The target is glutaredoxin 3: MANVEIYTKETCPYCHRAKALLSSKGVSFQELPIDGNAAKREEMIKRSGRTTVPQIFIDAQHIGGCDDLYALDARGGLDPLLK

The starting binder is an antibody Fv: VH: QVQLVQSGAEVKKPGSSVKVSCKASGGSFSTDIFSWVRQAPGQGLEWMGWIVPFFNFANYAQKFQGRVIITADESSNTAYMELNSLKSEDTAVYYCAKHYFDYSSDDDDDSFGGMDIWGQGTMVTVSS VL: DIVLTQTPLSLPVSLGDQASISCRSSQSSLDDYGKILLHWYLQKPGQSPKLLIYKISNRASGVPDRFSGSGSGTDFTLKISRVEAEDLGVYFCSQDYDGEIITFGAGTKLELK

Backbone model:
Amino acid sequence: MANVEIYTKETCPYCHRAKALLSSKGVSFQELPIDGNAAKREEMIKRSGRTTVPQIFIDAQHIGGCDDLYALDARGGLDPLLK
Amino acid sequence: QVQLVQSGAEVKKPGSSVKVSCKASGGSFSTDIFSWVRQAPGQGLEWMGWIVPFFNFANYAQKFQGRVIITADESSNTAYMELNSLKSEDTAVYYCAKHYFDYSSDDDDDSFGGMDIWGQGTMVTVSS
Amino acid sequence: DIVLTQTPLSLPVSLGDQASISCRSSQSSLDDYGKILLHWYLQKPGQSPKLLIYKISNRASGVPDRFSGSGSGTDFTLKISRVEAEDLGVYFCSQDYDGEIITFGAGTKLELK
């Protein structure tokens, strides 16, 4: 089983959209909320090079945000990474 | 080619409630994001809130917090907006709209693209 | 909250004119990291709004290249290089910030002289 991590904010609808895709595939993921947590936000930025949520990692590989996750799935690349 | 079809016009008395439906066809209803936006006669657009149907999770504009309930039914691909304690200033056309995602960008930016598919609107008139 | 101020509120034109509509935001960002994503919509009489431009300068599907968007910080502009009859209606700018806060300008009515 792949190790899936996602940095999130509660009020971000695209975070919920990304989680919905992963959940619809029956995938467990570790949520890493940045709400009120400057250190966690800095961790996300350092790790991803991006300042916005969500940011998704699969087996420590940076996938990107919500749009990147959906694009990867649309071209058939997501399911192989989740095994 | 997502299409959004809303329920018909309603006439309501002050103090009552209205529940407007928005049926989606095409697309992936459960994993999309839908917003409700209203427009009073001769006025501009006012965002009310969004929903992600998979979780039946909604977030509301502060102005409407406590008066609006946005829900979704995955079995019928239908989103709902219920507005309570109606007043004459709630007279408006109520729209549902689907958020757009731009898959073509290879750039670090998020693909927040506004709302690309809108329902036809539902006129709600509040009068005595 | 981010307030969007559109100018002008009414823009009389002749067909074939260039048109320019301004949208100014009260803030350029809500925190140190994010930025405002600005979109433009056209609402023709009796119709729902239609997305024209998203993320400042990207044309939505099917939108002619006579429409262009530009801007940065707090100042944004929609331009129409040659106005056609089908372009008449009310133009709204809209912003979102991580999808958390969505606001609209008051609208600019593009109408014939």

Residues are numbered sequentially along each chain. Antibody residues carry the label VH or VL, and unlabelled residues belong to the target. All structures and changes in binding described here are computed, not measured.

The site surrounds the redox motif that runs from Cys12 to Cys15. VH Ile33, Trp50, Phe101 and Phe112 gather around Pro13, Tyr14, His16 and Arg17, at the start of a helix, while VH Phe54 and Phe55 lie farther along it, near Ala20. VH Tyr103 reaches Tyr70 and Ala71 on another helix. Salt bridges join VH Asp32 to Arg17, VL Asp31 to Arg41, and VL Glu100 to Lys9. The starting design serves as the initial running best.

The first mutant is VH F101K, in CDR-H3, where the phenylalanine packs against Tyr14 and Arg17. Given this mutation, the model expects greatly diminished binding, and the starting design is kept. No reliable pose emerges, so the lysine's contacts are unknown. It probably does poorly because it removes an aromatic surface and brings a positive charge toward Arg17.

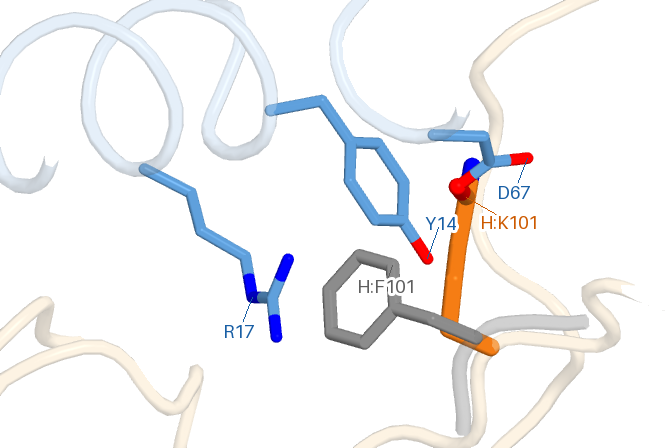
VH F101K beside Tyr14, Arg17 and Asp67, with the old side chain in gray, the new one in orange and target residues in blue. Each close-up shows one of several predicted models, with close polar atoms joined by dashes; the text goes by what most predictions agree on, which may be fewer bonds.

VH S111D/F112S alters neighboring CDR-H3 residues. The serine grazes Asp67, and the phenylalanine rests on Tyr14. Predicted binding improves, and this mutant becomes the running best. VH Asp111 packs on Tyr14 and Cys66 and hydrogen-bonds to the backbone of Cys66 and Asp67, while VH Ser112 touches Tyr14 and hydrogen-bonds to it. Backbone amides at the start of a helix often welcome a carboxylate, which may offset the like charge of Asp67. Neither mutation is tested alone, so the credit belongs to the pair.

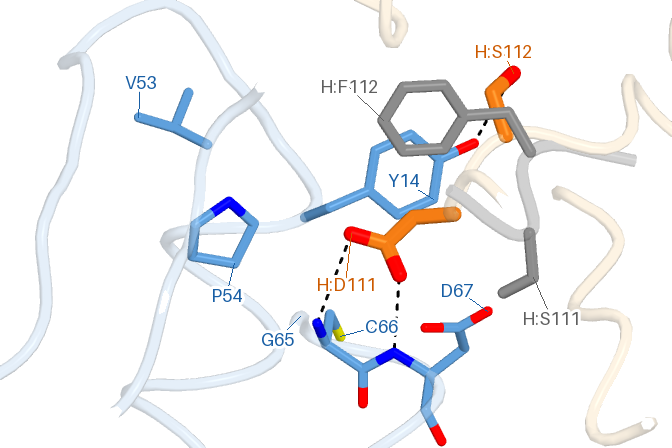
VH S111D/F112S with Tyr14, Val53, Pro54, Gly65, Cys66 and Asp67.

VH F54Y is next combined with VL D98N. The CDR-H2 phenylalanine lies on Ala20, Ser23 and Ser24, and the CDR-L3 aspartate only skims Cys12 to Tyr14, Thr52 and Val53. The computed change in binding is an increase, and both mutations are carried forward. The tyrosine preserves the ring's contacts, while the asparagine packs on Tyr14 and hydrogen-bonds to the Val53 backbone. An amide can donate a hydrogen bond where a carboxylate cannot, a plausible contribution to the joint gain.

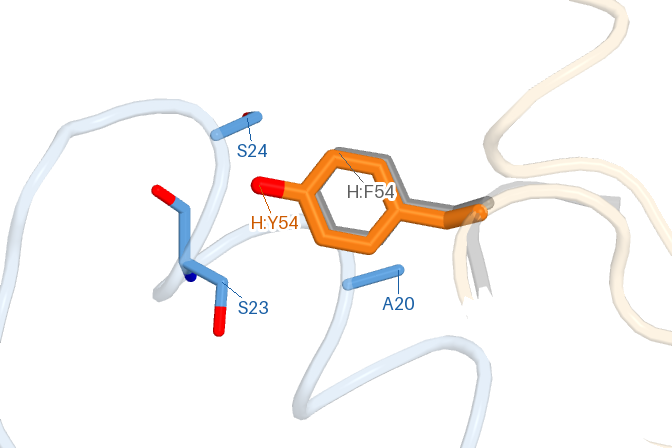
VH F54Y with Ala20, Ser23 and Ser24.

VH Y103E replaces a CDR-H3 tyrosine that now hydrogen-bonds to Arg17 as well as packing on Tyr70 and Ala71. The substitution is about neutral for predicted affinity and is not adopted. Glutamate keeps the packing but loses the hydrogen bond, suggesting that neither the ring nor that bond is essential.

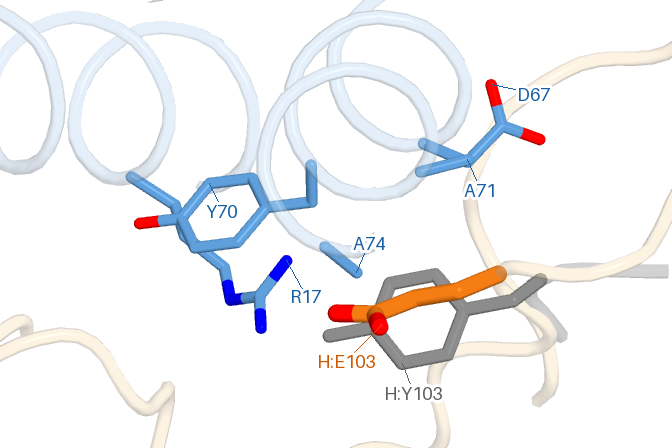
VH Y103E with Arg17, Asp67, Tyr70, Ala71 and Ala74.

VH F101W enlarges the ring that sits against Tyr14 and Arg17. The modelled interface is less stable, so the phenylalanine stays. Tryptophan retains both partners and reaches Cys66, while VH Phe55 loses touch with His16. Taken with the lysine result, this suggests a space suited to a nonpolar ring of about phenylalanine's size.

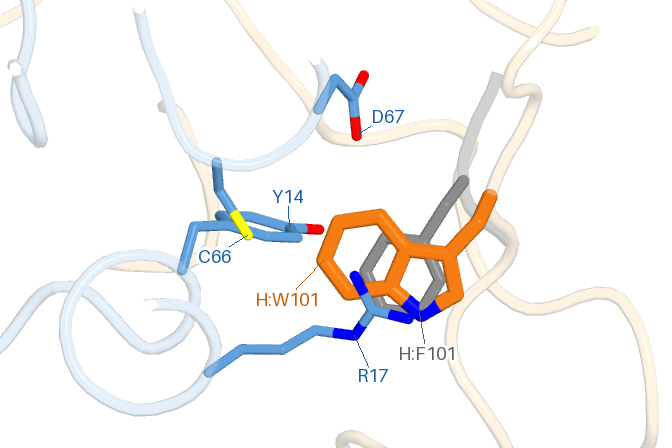
VH F101W with Tyr14, Arg17, Cys66 and Asp67.

VH S112T is paired with VL G99F. The serine hydrogen-bonds to Tyr14, and the glycine, in CDR-L3, lies in faint contact with Thr11, Pro13 and Tyr14. The model suggests that the pair severely hinders recognition, and it is discarded. The new ring packs on Pro13 and Tyr14, but the threonine lacks the serine's hydrogen bond, and VL Asn98 loses its hold on Tyr14 and Val53. Although the VH Gly113 backbone gains a bond to Tyr14, the added bulk may disrupt more than it supplies.

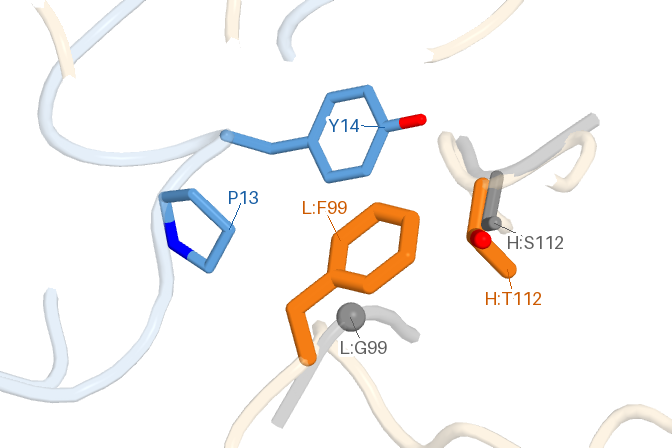
VL G99F and VH S112T with Pro13 and Tyr14.

VH D109T with VL G99L changes the same glycine and a CDR-H3 aspartate that packs on Arg50. With these mutations, expected binding is much diminished, and the running best stands. The threonine only brushes Thr52 and Asp67. The leucine meets Pro13 and Tyr14, while VH Ile33 loses Tyr14 and VH Trp50 loses Thr11 and His16. New backbone bonds elsewhere in CDR-H3 evidently do not compensate, and the leucine may be wedging the central contacts apart.

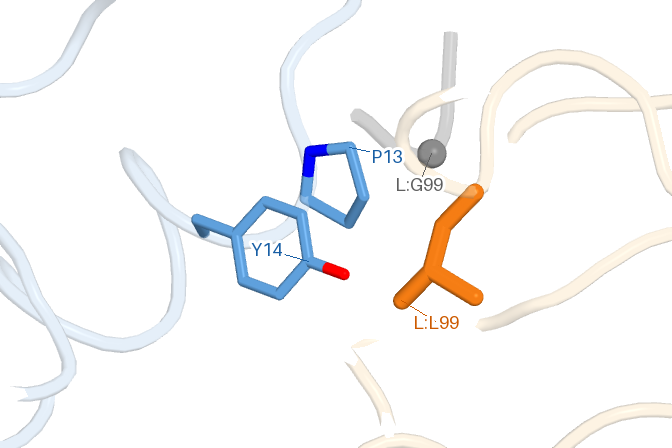
VL G99L with Pro13 and Tyr14.

VH I33Y/S112Q enlarges both the CDR-H1 isoleucine, which covers Pro13, Tyr14 and Arg17, and the serine bonded to Tyr14. Predicted binding suffers badly, and neither mutation is kept. The tyrosine has the same partners as the isoleucine, but the glutamine touches Tyr14 without hydrogen-bonding, and the salt bridge from VH Asp32 to Arg17 disappears. Crowding around Tyr14 by either side chain is a possible cause.

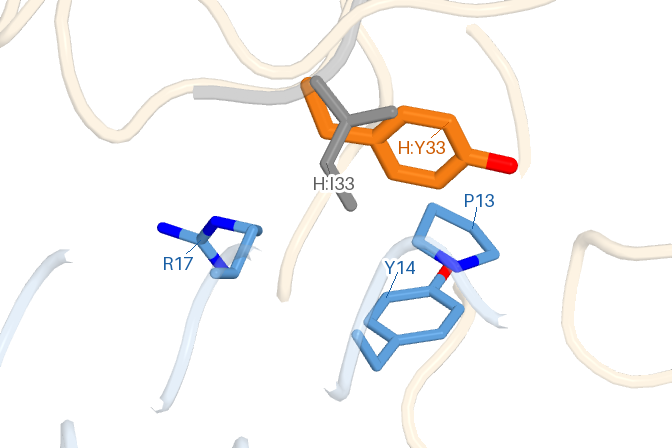
VH I33Y with Pro13, Tyr14 and Arg17.

VH F55M accompanies VL G99A. The CDR-H2 phenylalanine packs on His16, Lys19 and Ala20, and the glycine sits just off Pro13 and Tyr14. The computed result is a large decrease in binding, and the pair is dropped. Alanine contacts Pro13 and Tyr14, but methionine finds no lasting partner, and the nearby VH Tyr54 and Phe57 lose Ser24 and Glu10, respectively. The lost ring, the added methyl group or both could be responsible.

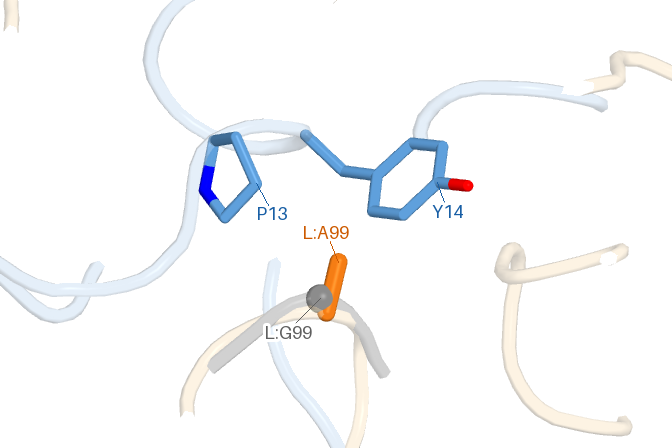
VL G99A with Pro13 and Tyr14.

VH D32E/D111F changes the CDR-H1 aspartate that pairs with Arg17 and the CDR-H3 aspartate that bonds to the backbone of Cys66 and Asp67. The double substitution reduces predicted affinity and is not retained. Glutamate preserves the salt bridge, whereas phenylalanine forfeits the backbone bonds and hardly reaches Tyr14. Those lost bonds are the likelier cause, even though a like charge near Asp67 is removed with them.

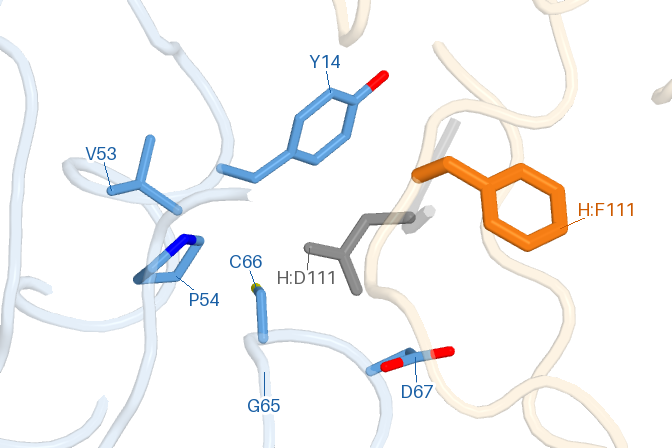
VH D111F with Tyr14, Val53, Pro54, Gly65, Cys66 and Asp67.

VH D102S alters a CDR-H3 aspartate in marginal contact with Asp67. The modelled interface is more stable, and this mutant becomes the running best. The serine is just as marginal, and VH Asp32 and Tyr103 lose their polar links to Arg17, while VL Asn98 stops packing on Tyr14. The contacts therefore do not explain the gain, although relief of repulsion from Asp67 might.

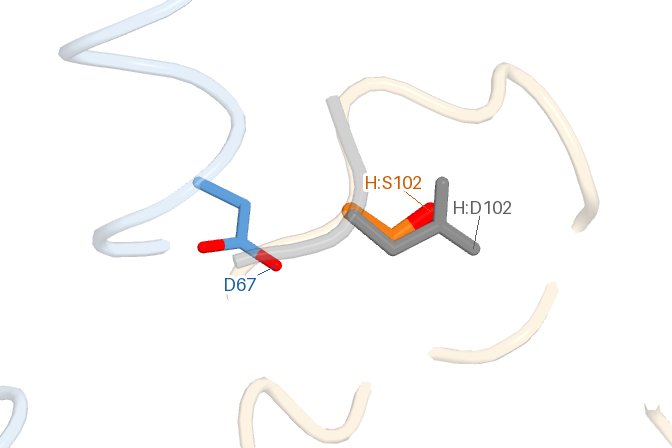
VH D102S with Asp67.

VH D32I with VL D32K replaces an aspartate in each chain. The VH residue now only grazes Arg17, and the VL residue, in CDR-L1, makes a backbone hydrogen bond to Lys9. The model indicates that recognition is greatly hindered, leaving the running best unchanged. Neither new residue holds a contact. Both mutations remove negative charge near a basic target residue, and the lysine may also be repelled by Lys9.

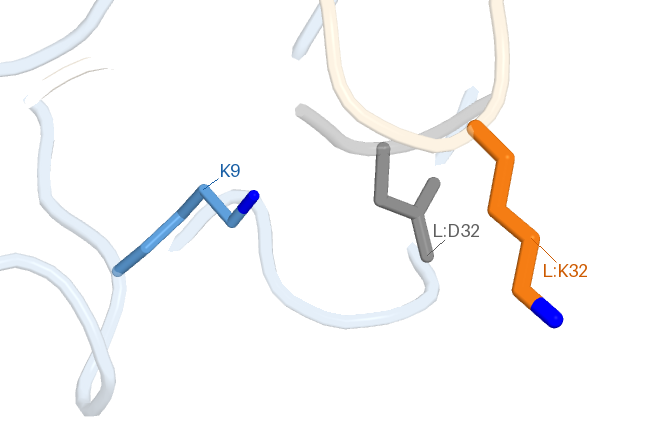
VL D32K with Lys9.

VH F101Q with VL G99M returns to the ring on Tyr14 and Arg17 and the glycine beside Pro13. The model expects far weaker binding, and the mutant is set aside. Glutamine keeps Arg17 but loses Tyr14. Methionine packs on Pro13 and Tyr14, while VL Asp32 loses its bond to Lys9. The VH Asp32 salt bridge returns without rescuing the design. Earlier results at both positions make either mutation a plausible cause.

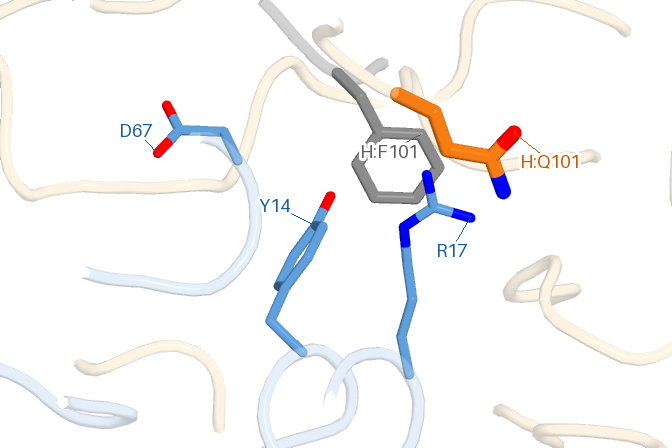
VH F101Q with Tyr14, Arg17 and Asp67.

VH D32T/G113R changes residues that have only glancing contacts, the aspartate with Arg17 and the CDR-H3 glycine with Tyr14. Computed binding suffers heavily, so the running best is kept. Neither new side chain settles on the target, the pose shifts, and VH Asp111 loses its bond to the Asp67 backbone. The long, charged arginine may be hard to accommodate, but its effect cannot be separated from the loss of the aspartate.

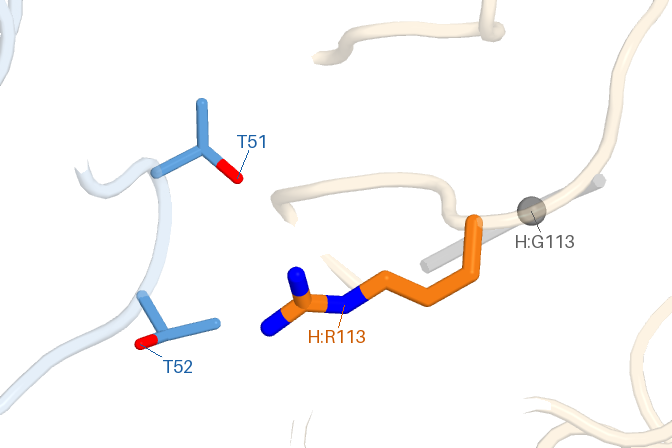
VH G113R with Thr51 and Thr52, the earlier binder being superimposed on the mutant's pose.

VH D109E is combined with VL E100G. The aspartate packs on Arg50, while the CDR-L3 glutamate forms a salt bridge with Lys9, hydrogen-bonds to Thr11 and touches Cys12. The predicted change is a large decrease in binding, and both mutations are dropped. VH Glu109 only skims Thr52. Glycine can reproduce none of the old glutamate's side-chain interactions, and VL Asp32 also lets go of Lys9. Loss of this polar anchor is the more likely explanation.

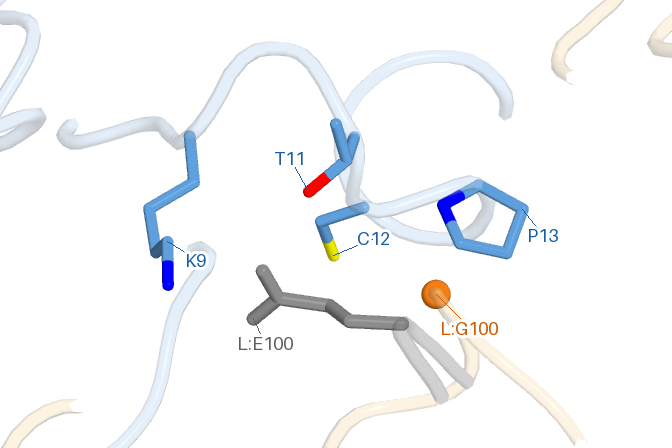
VL E100G with Lys9, Thr11, Cys12 and Pro13.

VH Y100G/G113H removes one ring from CDR-H3 and adds another, at positions that each make only slight contact with Tyr14. The pair enhances predicted affinity and becomes the running best. The glycine has no stable contact, the histidine lightly touches Tyr14 and Asp67, and the salt bridge between VH Asp32 and Arg17 is restored. The direct contacts explain little, so the benefit may lie in the shape of the loop.

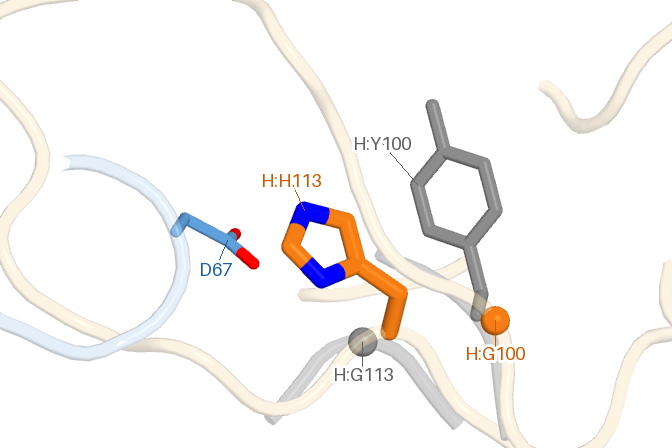
VH Y100G/G113H with Asp67.

VH D109F replaces the aspartate that packs on Arg50 and now also makes a backbone hydrogen bond to Thr52. The modelled interface is about as stable as before, and the aspartate is retained. Phenylalanine still packs on Arg50, though the Thr52 bond is gone. A negative charge thus seems unnecessary here, which points toward the VL mutations in the earlier pairs that altered this position.

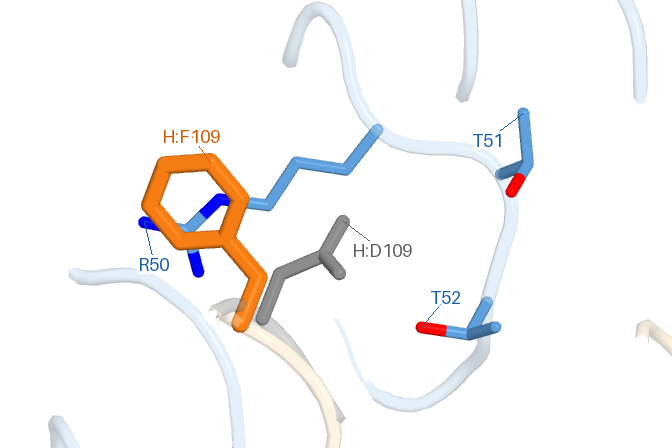
VH D109F with Arg50, Thr51 and Thr52.

VH I33M with VL G99T changes the isoleucine spanning Pro13, Tyr14 and Arg17 and the glycine at the edge of that patch. The model suggests much poorer recognition, and the mutant is not adopted. Methionine holds only Pro13, and threonine makes no persistent contact. VH Asp111 loses Tyr14 and its bond to the Cys66 backbone, a bond that VH Asp110 takes over. Thinner packing and a disturbed loop may both contribute.

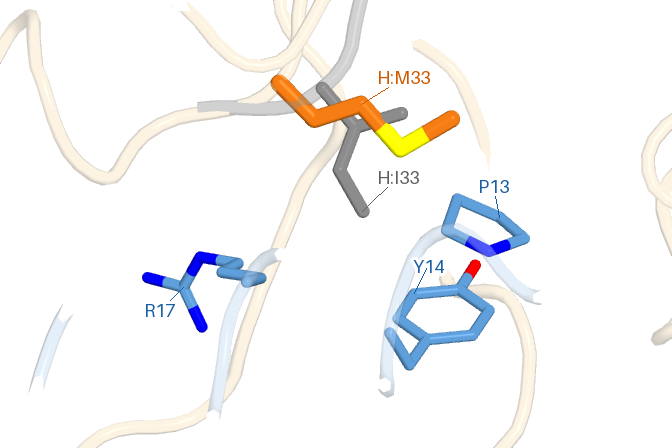
VH I33M with Pro13, Tyr14 and Arg17.

The best design overall carries VH F54Y/Y100G/D102S/S111D/F112S/G113H and VL D98N. It is predicted to bind far better than the starting design, and its interface is modelled with confidence.

Its sequence is: VH: QVQLVQSGAEVKKPGSSVKVSCKASGGSFSTDIFSWVRQAPGQGLEWMGWIVPYFNFANYAQKFQGRVIITADESSNTAYMELNSLKSEDTAVYYCAKHGFSYSSDDDDDDSHGMDIWGQGTMVTVSS VL: DIVLTQTPLSLPVSLGDQASISCRSSQSSLDDYGKILLHWYLQKPGQSPKLLIYKISNRASGVPDRFSGSGSGTDFTLKISRVEAEDLGVYFCSQDYNGEIITFGAGTKLELK

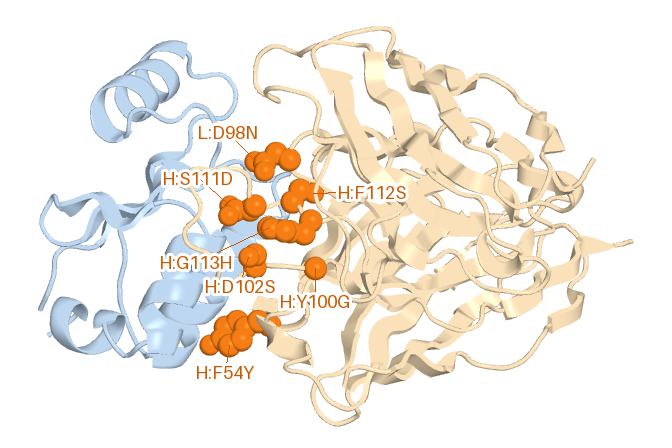
The whole final complex, with the target in pale blue, the binder in pale orange and side chains that differ from the start as orange spheres.

For this target, the predictions favor a close nonpolar fit along the helix from Pro13 to Ser24. VH Ile33 and Trp50 cover its start, aromatic rings at VH 54, 55 and 57 line its side, and VH Phe101, against Arg17, is preferred to either tryptophan or lysine. Around this core, the predictions favor well-placed polar groups: aspartate at VH 111 for the backbone of Cys66 and Asp67, serine at VH 112 for Tyr14, and asparagine at VL 98 for the Val53 backbone. Acidic residues suit VL 100, facing Lys9 and Thr11, and VH 32, facing Arg17. At VH 102, near Asp67, serine is preferred to aspartate, while VH 103 and 109 show some tolerance for different chemistry.

The predictions argue against stripping away those polar anchors and against extra bulk pressed onto Pro13 and Tyr14. Every mutant that replaces VL Gly99 fares far worse in the model, even with alanine, although each also carries a second mutation. Glycine is therefore the safest choice there, even where a larger side chain would add contact with the target.